# Side-chain replacements in a minibinder against CSON007780

The target was CSON007780, a protein from Culicoides biting midges, shown here as a sequence that may represent one domain. Its site was a largely hydrophobic surface of helices, strands and loops, faced by a two-helix binder of 64 residues.

Target sequence: MKHFNQIIFLAILIVFETHQINAKIILEDVKTETNNEYCEVKNDIKHADGKISIAVDTNLKVDLDEHTYISALLSNKFGDKYEPLIRLEPIAFCKYINVEKKPAILRLALMMLKSFGEVPEQCPIKKGKYYVKDIELDDSLMIPMMPSGSFHLEFLVQKKEGNEMKLISKTDIKASIDQPE

Starting binder: MSKKEKKKKKKKKLKIALAFFQALFPILLQAIIKNGGNPEELEEALELYGEGFEELMEEFEASQ

All structures and outcomes were computed by prediction, and none was measured in an assay. Each variant was compared with its parent, the best design up to that point. Replaced residues always belong to the binder, and their contact partners to the target.

## F to H at position 25

F25, in the first helix, only grazed target E17. The variant was predicted to bind far worse, and no reliable pose emerged. So slight a contact did not explain the loss; the hydrophobic ring may have supported the binder's own fold.

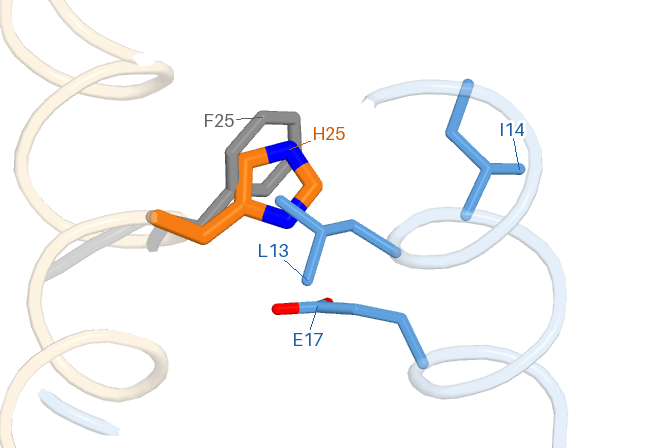
F to H at position 25 near target L13, I14 and E17, with the old side chain gray, the new orange and target residues blue. The close-ups each come from a single predicted structure, whose polar contacts are dashed; the discussion ignores those that don't recur across predictions.

## K to R at position 11, L to I at 24, I to L at 27

K11 had no stable partner, L24 touched target M112, and I27 touched M112, I135 and L137. When these replacements entered the parent, predicted binding weakened. R11 remained unengaged, I24 lost M112, and L27 lost I135. Poorer hydrophobic packing was a plausible cause, though no replacement could be singled out.

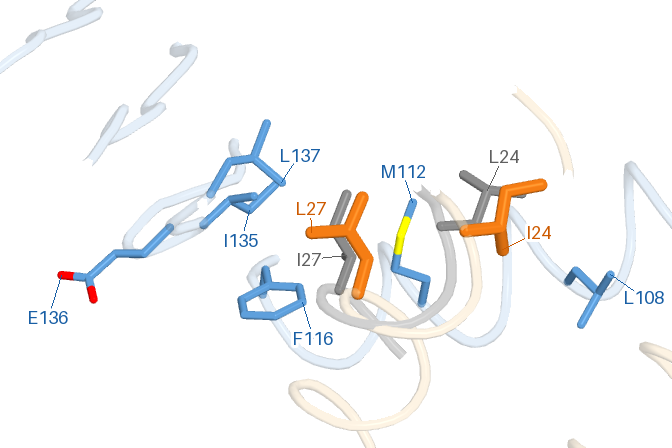
L to I at 24 and I to L at 27, near target M112, I135 and L137.

## L to P at position 18, P to A at 26, E to R at 55

L18 rested against target M145, and P26 brushed L141. E55, in the second helix, touched P103 and A104 and hydrogen-bonded to the backbone of A104 and I105. Predicted affinity was far lower, with no dependable pose. Proline at 18 may have disrupted the helix, but it was not tested alone.

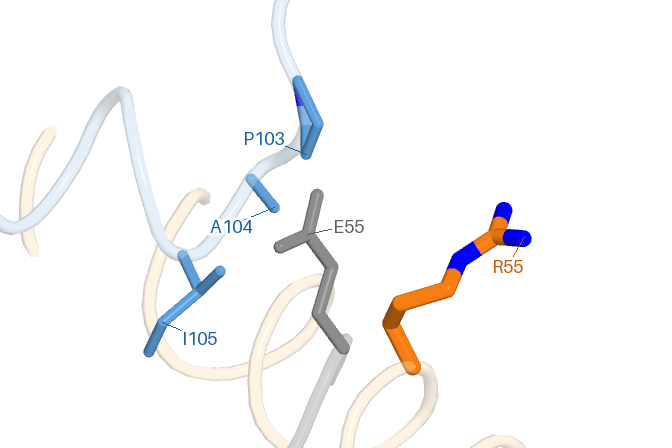
E to R at 55, near target P103, A104 and I105.

## Q to K at position 22, P to V at 26, E to R at 55

Q22 touched target F16, P26 skimmed L141, and E55 held its backbone hydrogen bonds. With these replacements in place, predicted binding rose, and the variant became the parent. The pose shifted: K22 met M145, V26 lay against L141, and binder L24 gained L108 and A109, while R55 had no lasting partner. Better hydrophobic seating may have outweighed the lost bonds.

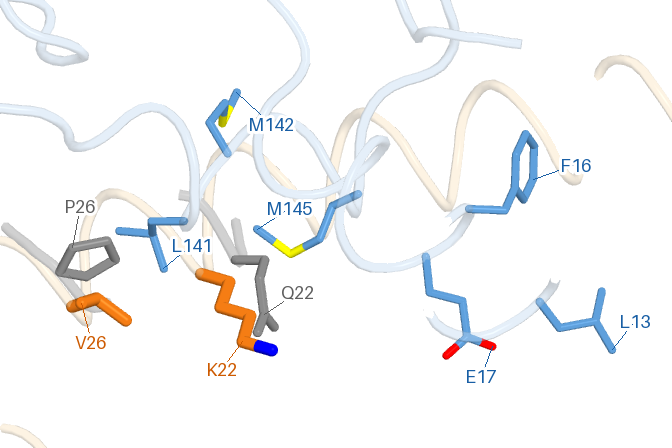
Q to K at 22 and P to V at 26, near target F16, L141 and M145.

## L to N at position 48

L48, in the second helix, lay against target A104, R107 and L108. The replacement was predicted to reduce affinity sharply, and no credible pose remained. Asparagine is close to leucine in size but polar, so this patch probably required a nonpolar partner.

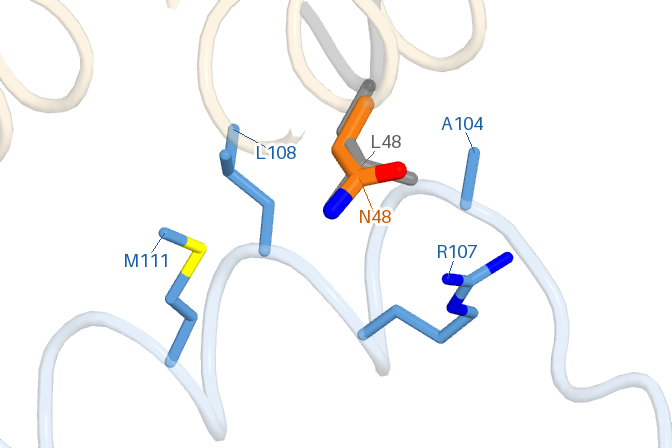
L to N at 48, laid onto the parent's pose, near target A104, R107 and L108.

## K to L at position 12, L to W at 24, A to I at 31

K12 hydrogen-bonded to target N76, L24 touched L108, A109 and M112, and A31 touched F116. Together, the replacements made the binder far inferior to the parent in predicted binding. The pose moved, with L12 meeting F78, W24 adding I105 and I31 keeping F116. The bulkier side chains may have displaced the helix.

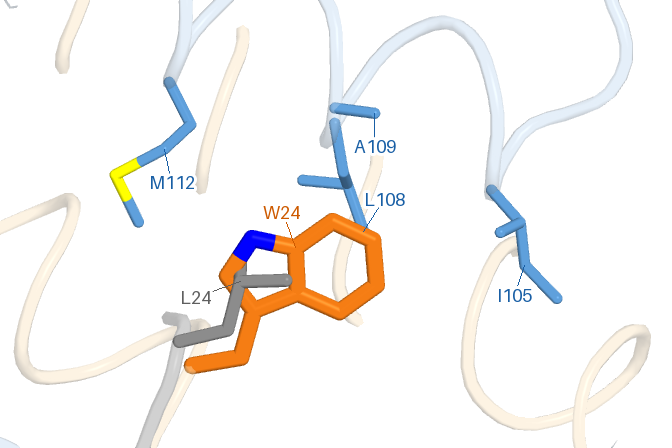
L to W at 24, with the old binder laid onto the new pose, near target I105, L108, A109 and M112.

## A to M at position 23, I to L at 27, R to E at 55

A23 scarcely reached target L137 and M142, I27 touched M112, F116, I135 and L137, and R55 was unengaged. This variant was predicted to bind better, and it became the parent. M23 reached L137, M142 and M145, L27 kept all but F116, and E55 recovered its backbone hydrogen bonds. Both the fuller packing and the restored bonds could have helped.

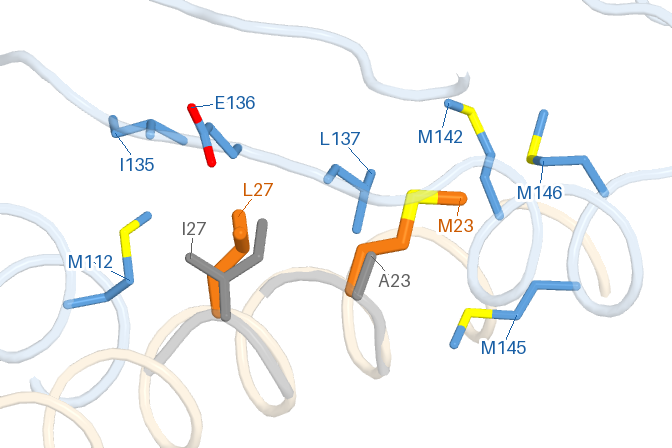
A to M at 23 and I to L at 27, near target M112, L137, M142 and M145.

## L to F at position 28, L to Y at 48, E to Q at 51

L28 touched target L108, M111 and M112, L48 touched A104, R107 and L108, and E51 formed a salt bridge with R107. When these replacements were introduced, predicted binding weakened greatly, leaving no trustworthy pose. Crowding by two rings near L108, or removal of the charge, may have been responsible.

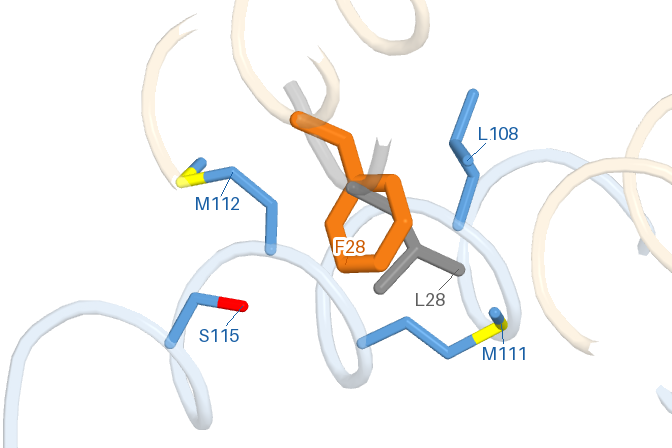
L to F at 28, near target L108, M111 and M112.

## E to R at position 55

E55 again touched target P103 and A104 and bonded to the backbone of A104 and I105. The variant's modelled affinity was lower than the parent's. R55 found no partner, and binder E44 took over the R107 salt bridge from E51. Glutamate can accept hydrogen bonds from backbone amides at a helix start, whereas arginine's side chain cannot. The earlier gain with R55 therefore probably came from the accompanying replacements.

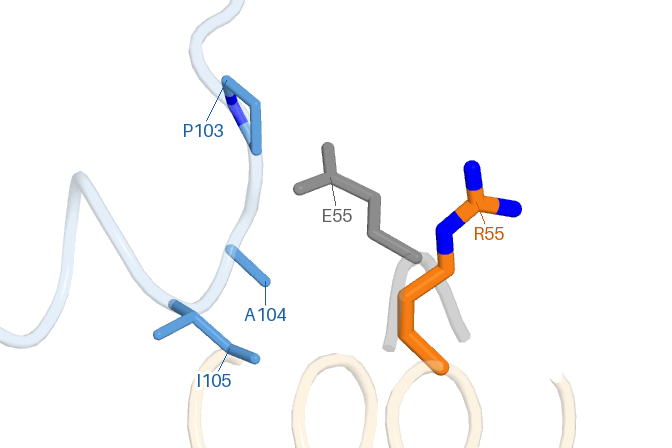
E to R at 55, beside target P103, A104 and I105.

## A to G at position 31

A31 rested against target F116. With glycine in place, predicted binding rose, and the replacement was carried forward. G31 only brushed S115 and F116, but binder K34 gained a salt bridge with D134, and binder N35 a hydrogen bond to the S115 backbone. Removing the methyl group perhaps let the helix end settle closer.

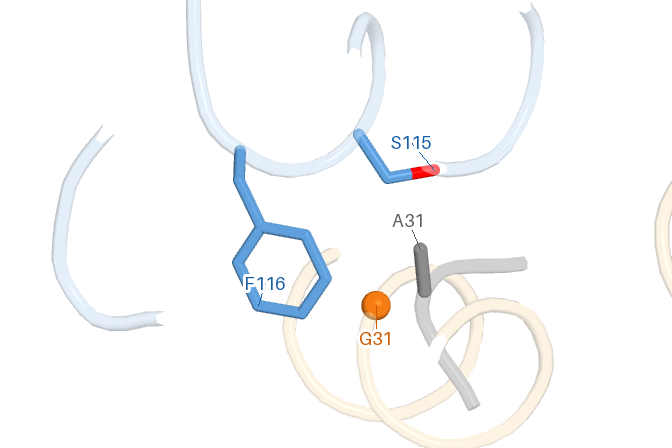
A to G at 31, near target S115 and F116.

## K to D at position 13

K13 touched target L85. The replacement was predicted to be roughly affinity-neutral, and the parent was retained. D13 still touched L85, suggesting that this contact depended little on charge.

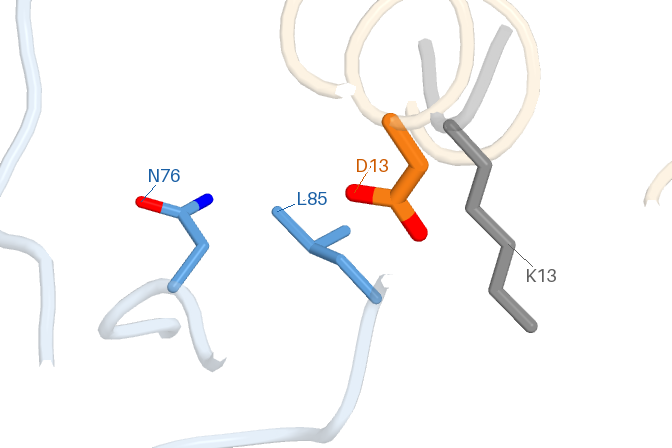
K to D at 13, near target N76 and L85.

## F to M at position 21, K to R at 34, L to F at 48

F21 touched target I105 and L108, K34 paired with D134, and L48 touched A104, R107 and L108. The replacements made the binder inferior to the parent in expected binding. M21 and R34 kept those partners, while F48 exchanged A104 for M111. Binder M23 lost M142 and binder L24 lost A109, hinting at disturbed packing.

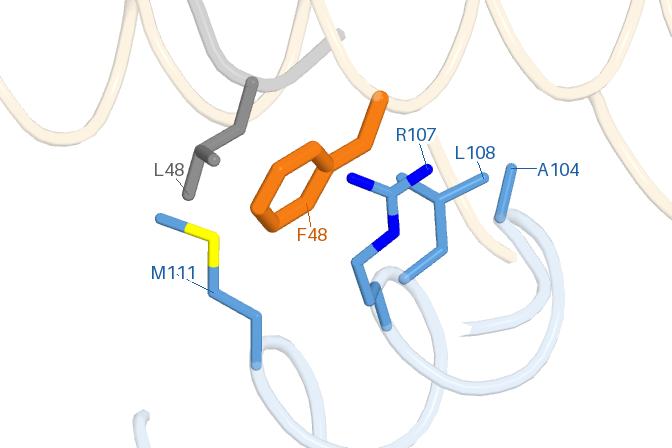
L to F at 48, near target A104, R107, L108 and M111.

## L to F at position 24, F to L at 25, L to F at 28

L24 touched target L108, A109 and M112, F25 grazed L108, and L28 touched L108, M111 and M112. The variant was predicted to bind worse. Both new rings kept the old partners and F24 added I105, but L25 disengaged, and binder F21 lost L108. The rings may have fitted less well than leucine.

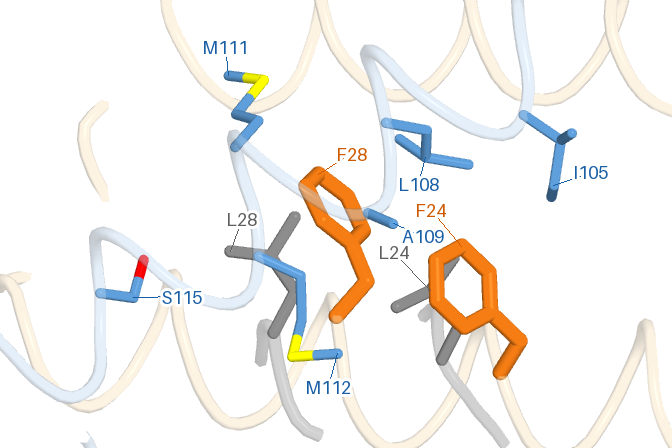
L to F at 24 and 28, near target I105, L108, M111 and M112.

## M to R at position 23

M23 lay among target L137, M142, M145 and M146. When arginine was introduced, predicted binding weakened. R23 kept only M142, presumably because its charged tip was poorly suited to this hydrophobic cluster.

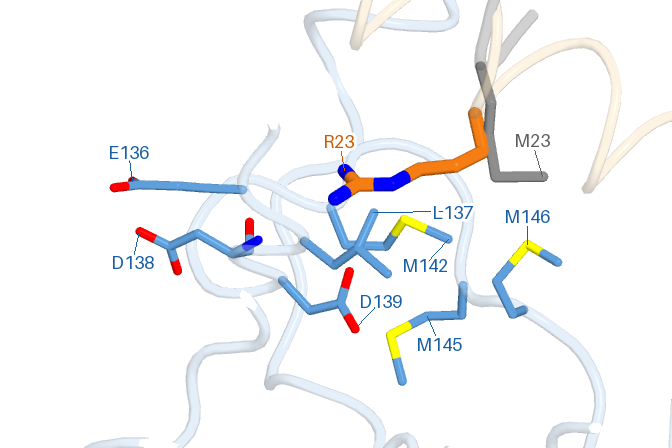
M to R at 23, near target L137, M142, M145 and M146.

## F to L at position 21, K to R at 34, L to W at 48

F21 contacted target I105 and L108, K34 bridged to D134, and L48 contacted A104, R107 and L108. Computed affinity was far lower than the parent's. In a shifted pose, L21 disengaged, R34 moved to S115 and F116, and W48 touched only I105. Tryptophan may have been too large for the leucine's place, though its effect was not isolated.

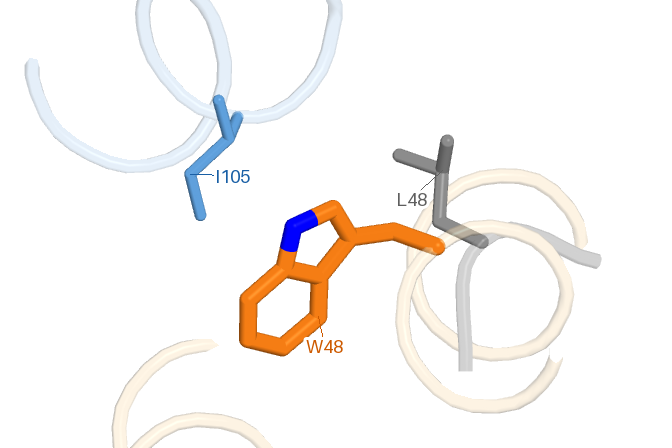
L to W at 48, with the old binder laid onto the new pose, near target I105.

## F to N at position 21

F21 lay against target I105 and L108. With asparagine in place, predicted binding rose, and the variant became the parent. N21 kept only I105, which binder F20 and L24 now also reached. Removing the ring may have made room for these neighbors, although the contacts did not explain why asparagine in particular suited the position.

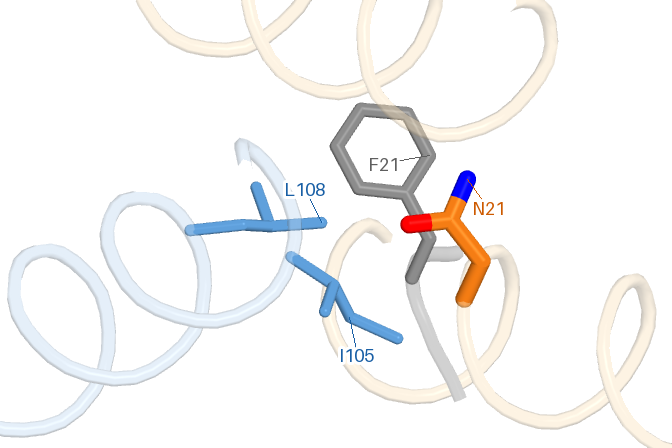
F to N at 21, near target I105 and L108.

## G to H at position 52

G52, in the second helix, lightly touched target A104. The replacement was predicted to reduce affinity strongly. H52 contacted A104 and I105, but binder N21 lost I105, and binder V26 and L27 lost M142. The ring probably wedged into a space where the chains needed to approach closely.

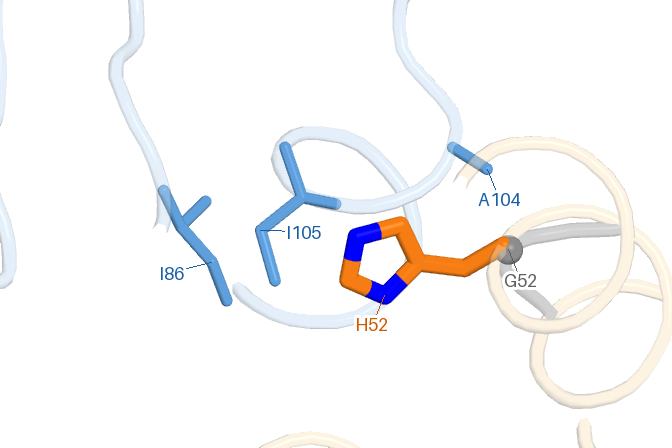
G to H at 52, near target I86, A104 and I105.

## The resulting design

The best design overall was the variant with F to N at position 21. It also carried K22, M23, V26, L27 and G31, with E55 restored. Its interface was modelled with confidence, and its predicted binding far exceeded that of the starting binder.

Final binder: MSKKEKKKKKKKKLKIALAFNKMLFVLLLQGIIKNGGNPEELEEALELYGEGFEELMEEFEASQ

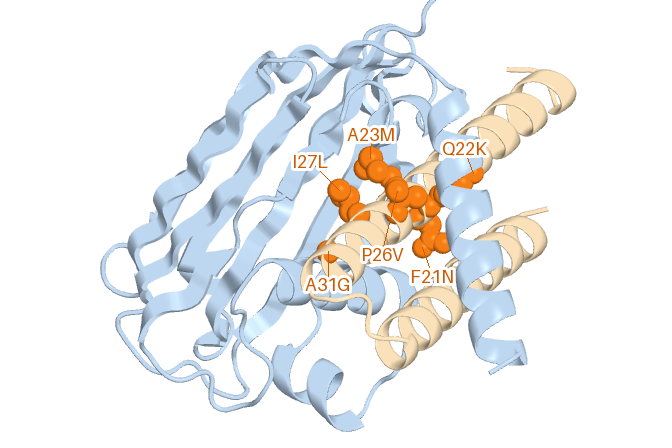
The final complex, with the target pale blue, the binder pale orange and side chains differing from the start as orange spheres.

## What the target favored

The predictions favored medium-sized aliphatic side chains at the center: binder L24, L27, L28 and L48 against target I105, L108, M111, M112 and L137. Binder M23 and V26 supplied nonpolar partners for target M142 and M145, and binder F20 covered L74, I86 and I105. Glutamate was preferred at 55, bonding to the target backbone at A104. Glycine was favored at 31 and 52, asparagine over phenylalanine at 21, and phenylalanine over histidine at 25, while position 13 tolerated charge reversal.

The predictions argued against asparagine at 48, arginine at 23 or 55, and histidine at 52. Aromatic replacements at 24, 28 or 48 also appeared worth avoiding, as did proline at 18, though these were tested only in combination.